Designing a nanobody against a bacterial tetratricopeptide repeat protein

The target is a bacterial tetratricopeptide repeat protein: MIHADLLAALDAALAGDWDRAHAITQKDERDPLACWIHAVLHKIEGDVCNSRYWYARAGHDYDEYPDAREELAAIRARLAPTLPGMPD

The starting nanobody, numbered sequentially along its chain, is: QVQLVESGGGMVQPGGSLRLSCAASGFTSKNFLSSWVRRAPGKGPEWVSTISSNSGYIDYADSVKGRFTISRDNAKNTLYLQMNSLKPEDTALYYCAKLDLGKGAENYYWGQGTQVTVSS

The predicted pose of the binder on its target:
Amino acid sequence: MIHADLLAALDAALAGDWDRAHAITQKDERDPLACWIHAVLHKIEGDVCNSRYWYARAGHDYDEYPDAREELAAIRARLAPTLPGMPD
Amino acid sequence: QVQLVESGGGMVQPGGSLRLSCAASGFTSKNFLSSWVRRAPGKGPEWVSTISSNSGYIDYADSVKGRFTISRDNAKNTLYLQMNSLKPEDTALYYCAKLDLGKGAENYYWGQGTQVTVSS
Repeated sequence: MIHADLLAALDAALAGDWDRAHAITQKDERDPLACWIHAVLHKIEGDVCNSRYWYARAGHDYDEYPDAREELAAIRARLAPTLPGMPD
Repeated sequence: QVQLVESGGGMVQPGGSLRLSCAASGFTSKNFLSSWVRRAPGKGPEWVSTISSNSGYIDYADSVKGRFTISRDNAKNTLYLQMNSLKPEDTALYYCAKLDLGKGAENYYWGQGTQVTVSS
């Protein structure tokens, strides 16, 4: 999955548009970053079993971030080349 | 008003060490996700490291794992990056970035950057 799609999913999730974010992450069940965002989305909705499934595929731990919004922001930070407001 | 000021950059020989600092002021919230990002000559921005607001999660880019250590000092409101075993490919302008989680908006704040030059 390309960075633009990953950023679109993260931005949708941070804006509270769960359905759009989920639809994007479902397109790629193998990309580790897509799996990670997918896992956080299920944590947000309270689907613990599904969330843990996607965390395992992503190589991250369900309990690593207690705050899902901070976790989404941490994933977004890893995509720094496209972060808004960065000095030229 | 949020201000971020990086310092600690400079010239160093390969194998050397530097400690970068990012002093923050004007914060009314302690709920900031903090990152280091670098821009090497002729390349686009590269994420280096992130530390969560409670320091419970720390992550590094593969290129710096084992050599760089991110930390924070809450009493001084300062973010640090300890850089050891520096290589010429670490030459870059290093920025600190902070995301304000407490304001409900996804606003990143950036410093001006501090130059690190590793050359033999």

Every structure and outcome here reflects a computed view of the interface, and none is a laboratory measurement.

What does mutating the binder's Phe32 to Asp, Glu106 to Ile and Asn107 to Asp do to the strength of the complex? Nothing notable, the prediction says. Position 32 in CDR1 and position 107 in CDR3 make no lasting contact before or after. Ile106, also in CDR3, gains a contact with the target's Ala73, but the binder's Ser53 loses its hydrogen bonds to the target's Glu70. Gains and losses may cancel, and the starting design remains our reference, the best design so far and the base for the next mutant.

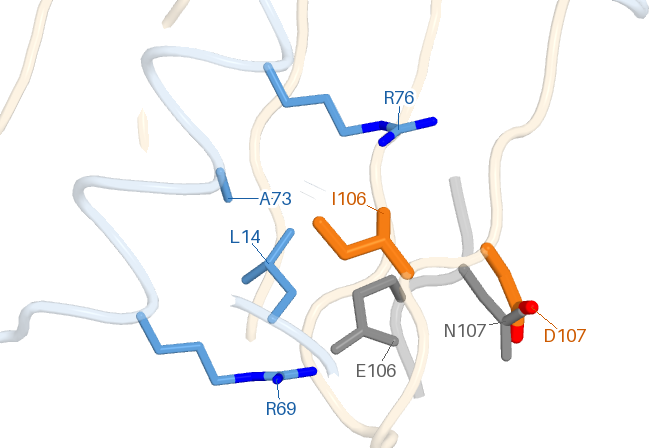
Glu106 to Ile and Asn107 to Asp near the target's Leu14, Arg69, Ala73 and Arg76, with old side chains gray, new ones orange and target residues blue. Dashes in these pictures mark polar contacts in a single prediction; only those that persist from model to model count as bonds in the text.

Would the Ile58 to Thr mutant bind more weakly than the reference, or more strongly? More strongly, by prediction. This CDR2 position has no steady contact with the target as either residue, so the contacts do not explain the gain. The mutant becomes the reference.

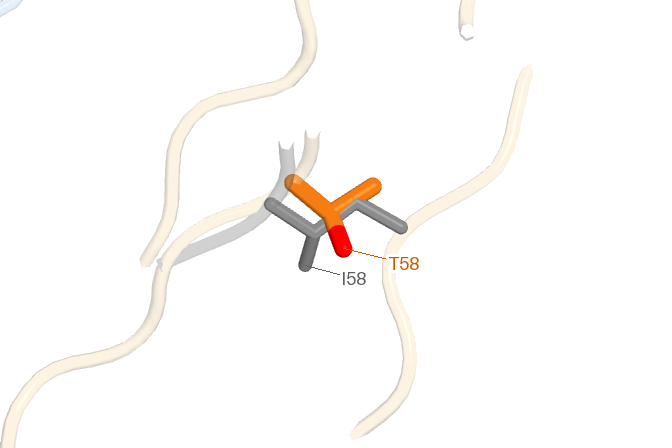
Ile58 to Thr, with no target residue near enough to be drawn.

Can a mutant with Leu33 to Pro, Ser53 to Gly and Gly104 to Val out-bind the reference? No, it is predicted to fall short. In CDR1, Leu33 rests against Glu70, Ala73 and Ala74 on a target helix, whereas proline reaches only Glu70. In CDR2, Gly53 keeps the backbone hydrogen bond to that glutamate but has no hydroxyl for the side-chain bond. Val104 in CDR3 makes no stable contact. A looser hold on the helix is a plausible cause, though we cannot divide the blame.

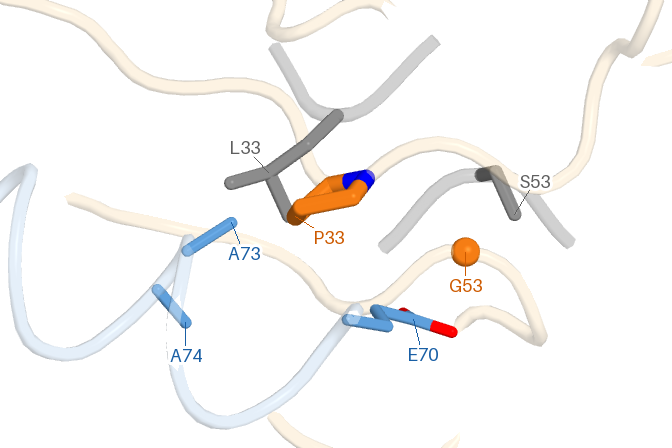
Leu33 to Pro and Ser53 to Gly beside the target's Glu70, Ala73 and Ala74.

How does Leu33 to Phe, on its own, affect recognition of the target? Predicted recognition suffers. The ring meets the same target residues as leucine, but the binder's framework residues Val37 and Trp47 lose contact with the target's Ala80 and Ala77, respectively. Perhaps the bulkier side chain keeps the binder from settling along the helix.

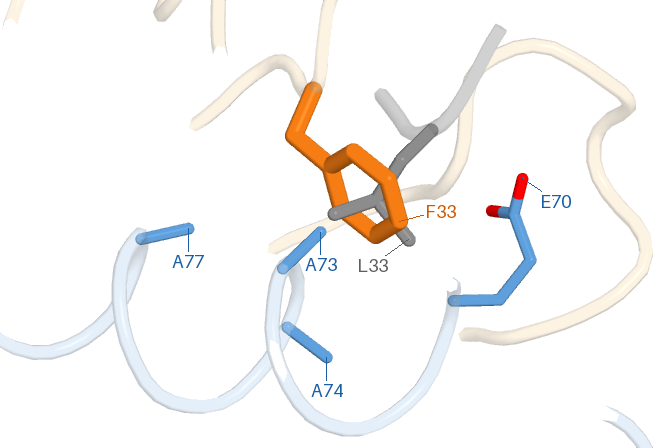
Leu33 to Phe beside the target's Glu70, Ala73, Ala74 and Ala77.

Is there any binding penalty from Leu33 to Tyr, Lys103 to Trp and Ala105 to Val? Yes, a penalty is predicted. Tyr33 keeps leucine's contacts and extends to the target's Ala77, while CDR3 positions 103 and 105 give up their faint contact with the target's Arg69. As with phenylalanine, the binder's Val37 leaves the target's Ala80. This suggests again that a ring at position 33 fits poorly, even when it touches more of the helix.

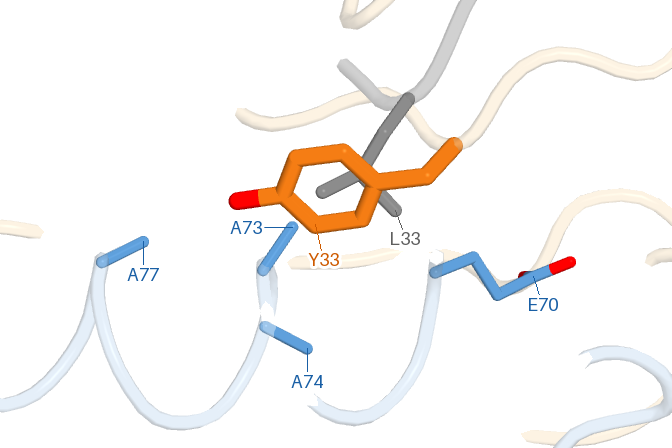
Leu33 to Tyr beside the target's Glu70, Ala73, Ala74 and Ala77.

What do Tyr57 to Thr, Leu101 to Val and Glu106 to Leu do to the strength of the complex? They strengthen it greatly in the prediction. In CDR2, Thr57 lets go of the target's Asp63 and Pro66 but still lies against Glu64 and Tyr65 in that loop, hydrogen bonding to the Glu64 backbone. In CDR3, Val101 keeps the contact with the target's Glu70 and adds its neighbor Arg69, which now forms backbone hydrogen bonds with the binder's Val101, Gly102 and Gly104.

Where Glu106 only grazed the target's Pro84, Leu106 settles against the target's Leu14 and Ala73, a nonpolar patch that should suit leucine better than a charged side chain. No single mutation can take the credit, and all three enter the reference.

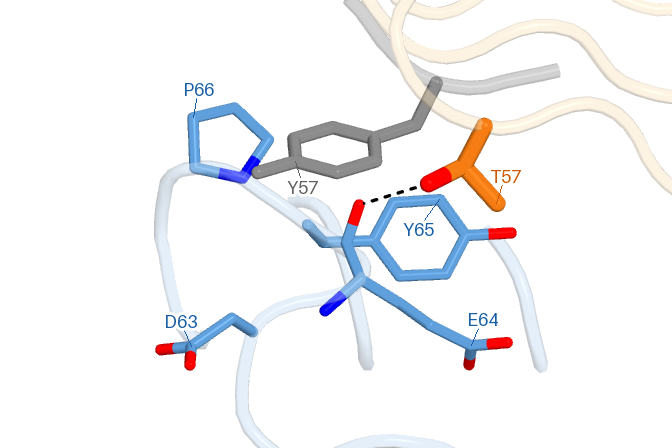
Tyr57 to Thr beside the target's Asp63, Glu64, Tyr65 and Pro66.

Would a mutant with Leu33 to Val, Val101 to Lys and Gly102 to Gln bind more weakly or more strongly? More weakly, the prediction suggests. Val33 keeps the target's Glu70 and Ala74 but loses Tyr65 and Ala73. Lys101 moves to the target's Leu14, possibly repelled by the positive charge of the target's Arg69, and the backbone bonds from binder positions 101, 102 and 104 to that arginine disappear. Either binder loop could be responsible.

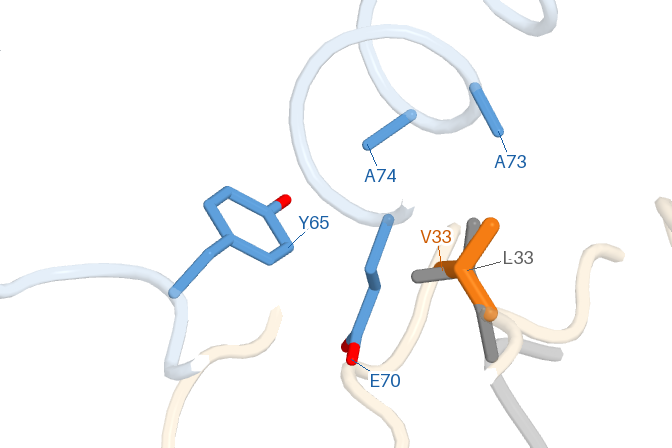
Leu33 to Val beside the target's Tyr65, Glu70, Ala73 and Ala74.

Can the combination of Leu33 to Ala, Leu99 to Ile and Lys103 to Ser out-bind the reference? No, its predicted binding falls far short. The two CDR3 positions only brush the target before and after. Ala33, however, retains just the target's Glu70, giving up Tyr65, Ala73 and Ala74. A methyl group is probably too small for this space, although the other mutations may contribute.

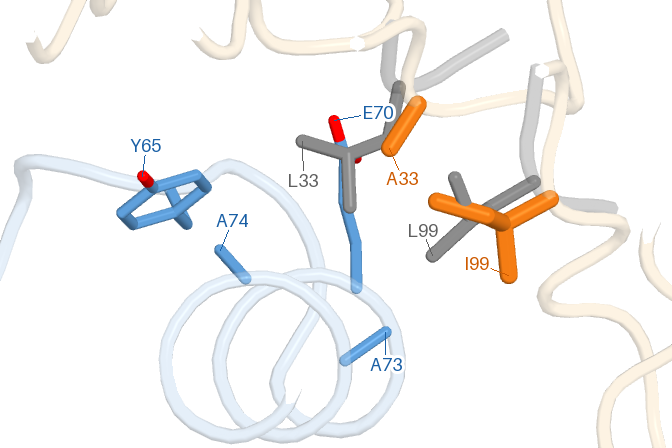
Leu33 to Ala and Leu99 to Ile near the target's Tyr65, Glu70, Ala73 and Ala74.

What happens to recognition with Ser55 to Gly, Val101 to Tyr and Asn107 to Glu? Predicted recognition improves. Positions 55 in CDR2 and 107 in CDR3 still have no steady partner. Tyr101 preserves valine's backbone bond to the target's Arg69 and lies against both Arg69 and Glu70, perhaps offering them a broader surface. Elsewhere, the binder's Leu99 reaches the target's Ala77, and framework Tyr95 gains a hydrogen bond to the backbone of the target's Pro87. The three mutations are carried forward together, their separate effects unknown.

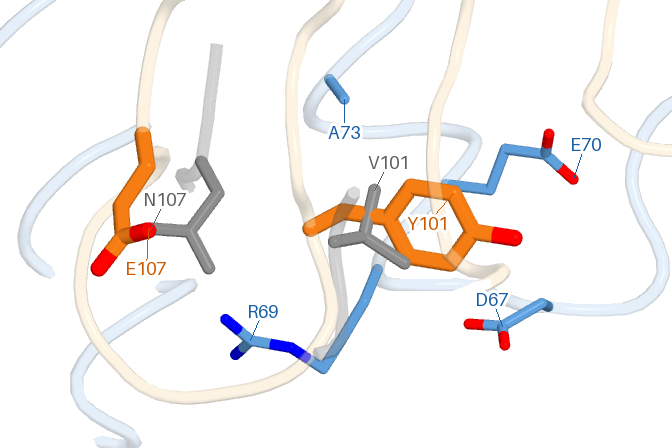
Val101 to Tyr and Asn107 to Glu near the target's Asp67, Arg69, Glu70 and Ala73.

Is there any binding penalty from Leu33 to Val alone? None; it is a predicted bonus. Valine gives up the target's Ala74 while keeping Glu70 and Ala73, and the binder's Leu99 and Tyr101 now reach the target's Arg76 and Ala73, respectively. A somewhat smaller hydrophobic residue may let CDR3 sit closer. The earlier loss with Val33 may therefore have come from its companion mutations or the different background. Val33 joins the reference.

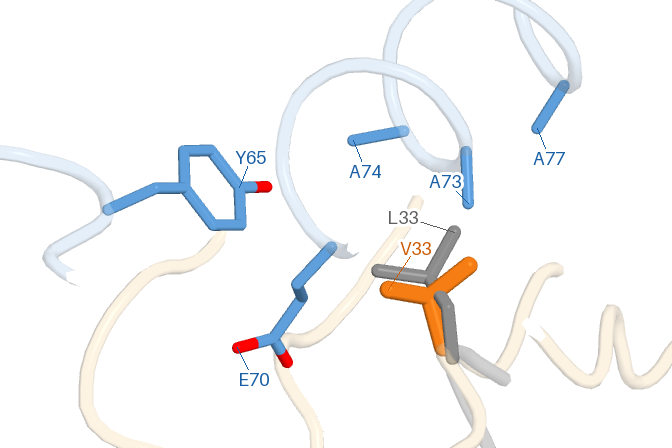
Leu33 to Val beside the target's Tyr65, Glu70, Ala73, Ala74 and Ala77.

What do Asp59 to Leu, Tyr101 to Asn and Tyr108 to Ser do to the complex? They are predicted to weaken it severely. In CDR2, Asp59 forms a salt bridge with the target's Arg78, which leucine trades for contact with the target's Trp36. In CDR3, Tyr108 hydrogen bonds to the target's Arg76 and spreads over Arg76, Leu83 and Pro84, whereas serine manages only a bond to the Pro84 backbone. Asn101 keeps tyrosine's partners, so the other two mutations are the likelier causes.

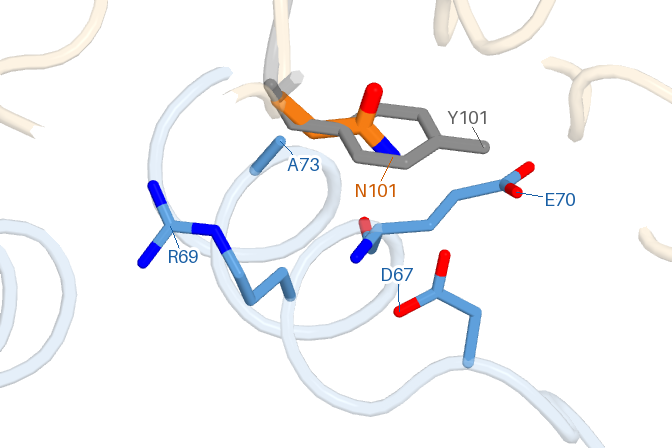
Tyr101 to Asn beside the target's Asp67, Arg69, Glu70 and Ala73.

Would the Leu99 to Asn mutant bind more weakly than the reference, or more strongly? Far more weakly, by prediction. Leucine lies across Ala73, Arg76 and Ala77 of the target helix. Asparagine, similar in size but polar, replaces that packing with a hydrogen bond to the Ala73 backbone, and the binder's Val33 and Ser52 lose contacts too. On this alanine-rich surface, a hydrogen bond seems a poor exchange for hydrophobic cover.

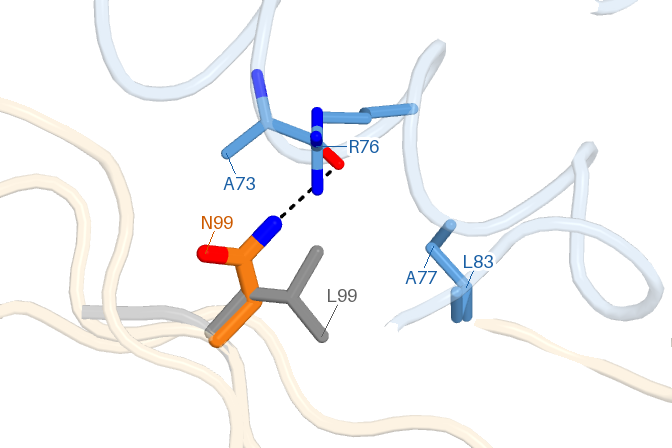
Leu99 to Asn beside the target's Ala73, Arg76, Ala77 and Leu83.

Can a mutant with Phe32 to Lys, Val33 to Asn and Ser52 to His out-bind the reference? No, it is predicted to fall far short. In the reference, Phe32 skims the target's Glu70, Val33 sits on Glu70 and Ala73, and Ser52 in CDR2 meets the target's Tyr65. The mutant cannot be placed reliably on the target, so we have no new contacts to read. A polar residue at 33 or crowding at 52 could be the trouble, but both are guesses.

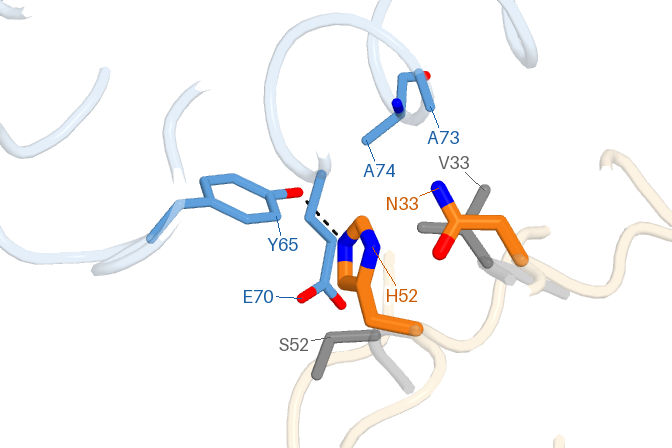
Ser52 to His and Val33 to Asn near the target's Tyr65, Glu70, Ala73 and Ala74.

How does recognition respond to Phe32 to Tyr, Val33 to Leu and Ser52 to Arg? It suffers in the prediction. Tyr32 has no stable contact, and Leu33 regains the target's Ala74. Arg52 stays on the target's Tyr65 and adds a salt bridge to Glu70, but the binder's Ser53 and Thr57 lose their hydrogen bonds to the target's Glu70 and Glu64. The long arginine may displace more than it contributes, though the return to leucine could itself explain the loss.

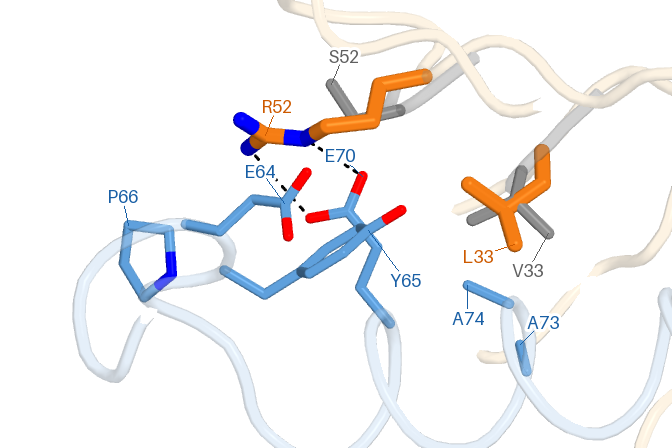
Val33 to Leu and Ser52 to Arg near the target's Glu64, Tyr65, Glu70, Ala73 and Ala74.

Is there any binding penalty from Ser29 to Phe, Leu99 to Ile and Tyr101 to Leu? Yes, a large one is predicted. Position 29 in CDR1 makes no steady contact either way, and Ile99 keeps leucine's partners. Leu101 still touches the target's Arg69 but loses the backbone bond to it, and leaves the target's Glu70 and Ala73 for Leu14. The binder's Val37 and Arg39 also lose their hold on the target's tail. This looks like a shift of the whole binder, which we cannot assign to one mutation.

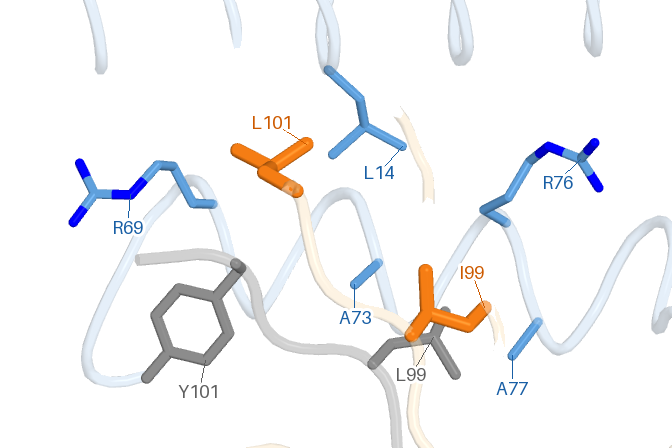
Tyr101 to Leu and Leu99 to Ile near the target's Leu14, Arg69, Ala73, Arg76 and Ala77, with the old binder laid onto the new pose.

What do Ser53 to Leu, Tyr101 to Phe and Leu106 to Ile do to the strength of the complex? Nothing notable is predicted. Leu53 loses the side-chain bond to the target's Glu70 but keeps the backbone one. Phe101 loses the target's Ala73 while holding Arg69 and Glu70 as before, and Ile106 covers the same target residues as leucine, Leu14, Ala73 and Arg76. Both hydroxyl groups appear dispensable in this combination, and the reference stands.

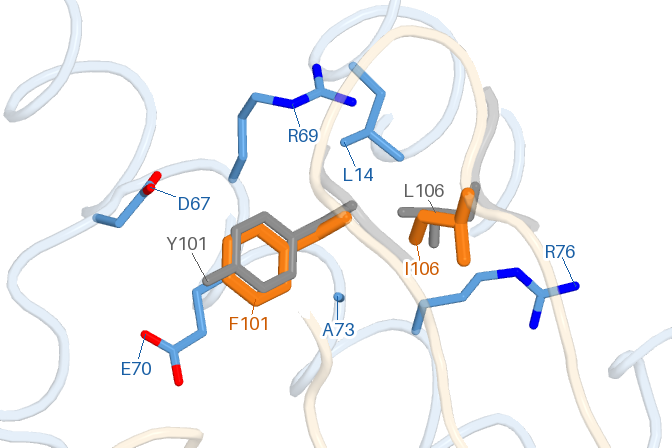
Tyr101 to Phe and Leu106 to Ile near the target's Leu14, Arg69, Glu70, Ala73 and Arg76.

Would the Gly104 to Ala mutant bind more weakly or more strongly? Probably neither, as the predictions are roughly equal. This position meets the target's Arg69 through a backbone hydrogen bond, which alanine also makes. The added methyl seems tolerated, but the reference keeps glycine.

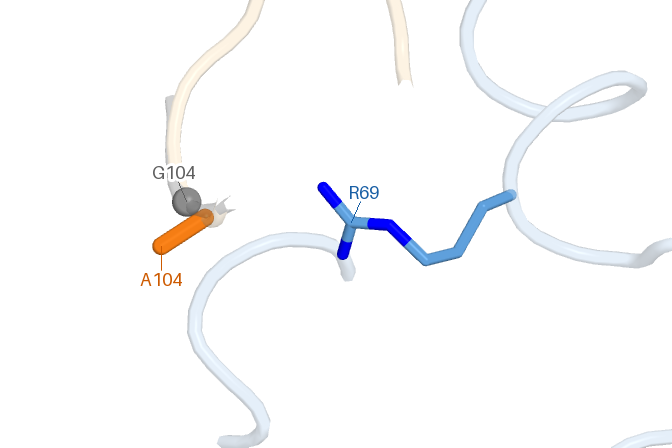
Gly104 to Ala beside the target's Arg69.

The best design overall thus carries Leu33 to Val, Ser55 to Gly, Tyr57 to Thr, Ile58 to Thr, Leu101 to Tyr, Glu106 to Leu and Asn107 to Glu. It is predicted to bind far better than the starting nanobody, with a confidently modelled interface.

Its sequence is: QVQLVESGGGMVQPGGSLRLSCAASGFTSKNFVSSWVRRAPGKGPEWVSTISSNGGTTDYADSVKGRFTISRDNAKNTLYLQMNSLKPEDTALYYCAKLDYGKGALEYYWGQGTQVTVSS

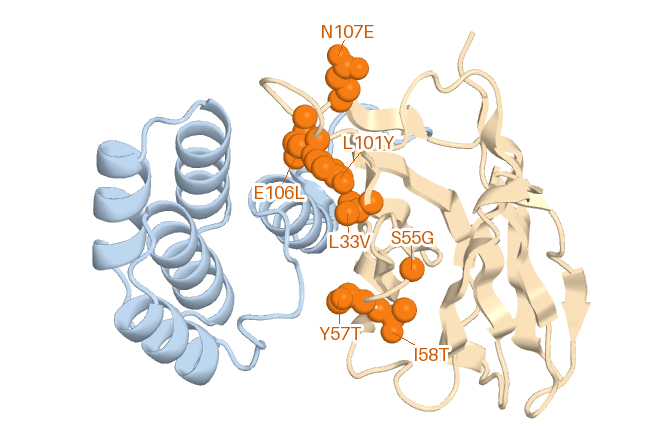
The whole final complex, with the target pale blue, the binder pale orange and side chains that differ from the start as orange spheres.

So what does this target want from a binder? The predictions favor moderately sized hydrophobic side chains against the target helix around Ala73 and Ala77. Single mutations give the clearest evidence: at binder position 33, valine beats leucine and leucine beats phenylalanine, while at 99, leucine far outdoes asparagine. Combined mutations suggest leucine or isoleucine at 106, facing the target's Leu14, and tyrosine or phenylalanine at 101, with backbone hydrogen bonds tying CDR3 to the target's Arg69. Threonine is favored at 58, for reasons the contacts do not reveal.

Around this core, the favored binder keeps Asp59 paired with the target's Arg78, Tyr108 over the target's Arg76 and Leu83, and small residues at 52 and 57 beside the target's Tyr65. Its framework Trp47 rests on the helix, while Val37, Arg39, Pro45, Tyr95 and Trp110 hold the target's tail around Met86 and Pro87, although no mutation tests these framework positions. The predictions argue against an aromatic ring at 33 and a polar residue at 99. Less certainly, they also disfavor a tiny or polar residue at 33, lysine at 101, and giving up the acid at 59 or the ring at 108.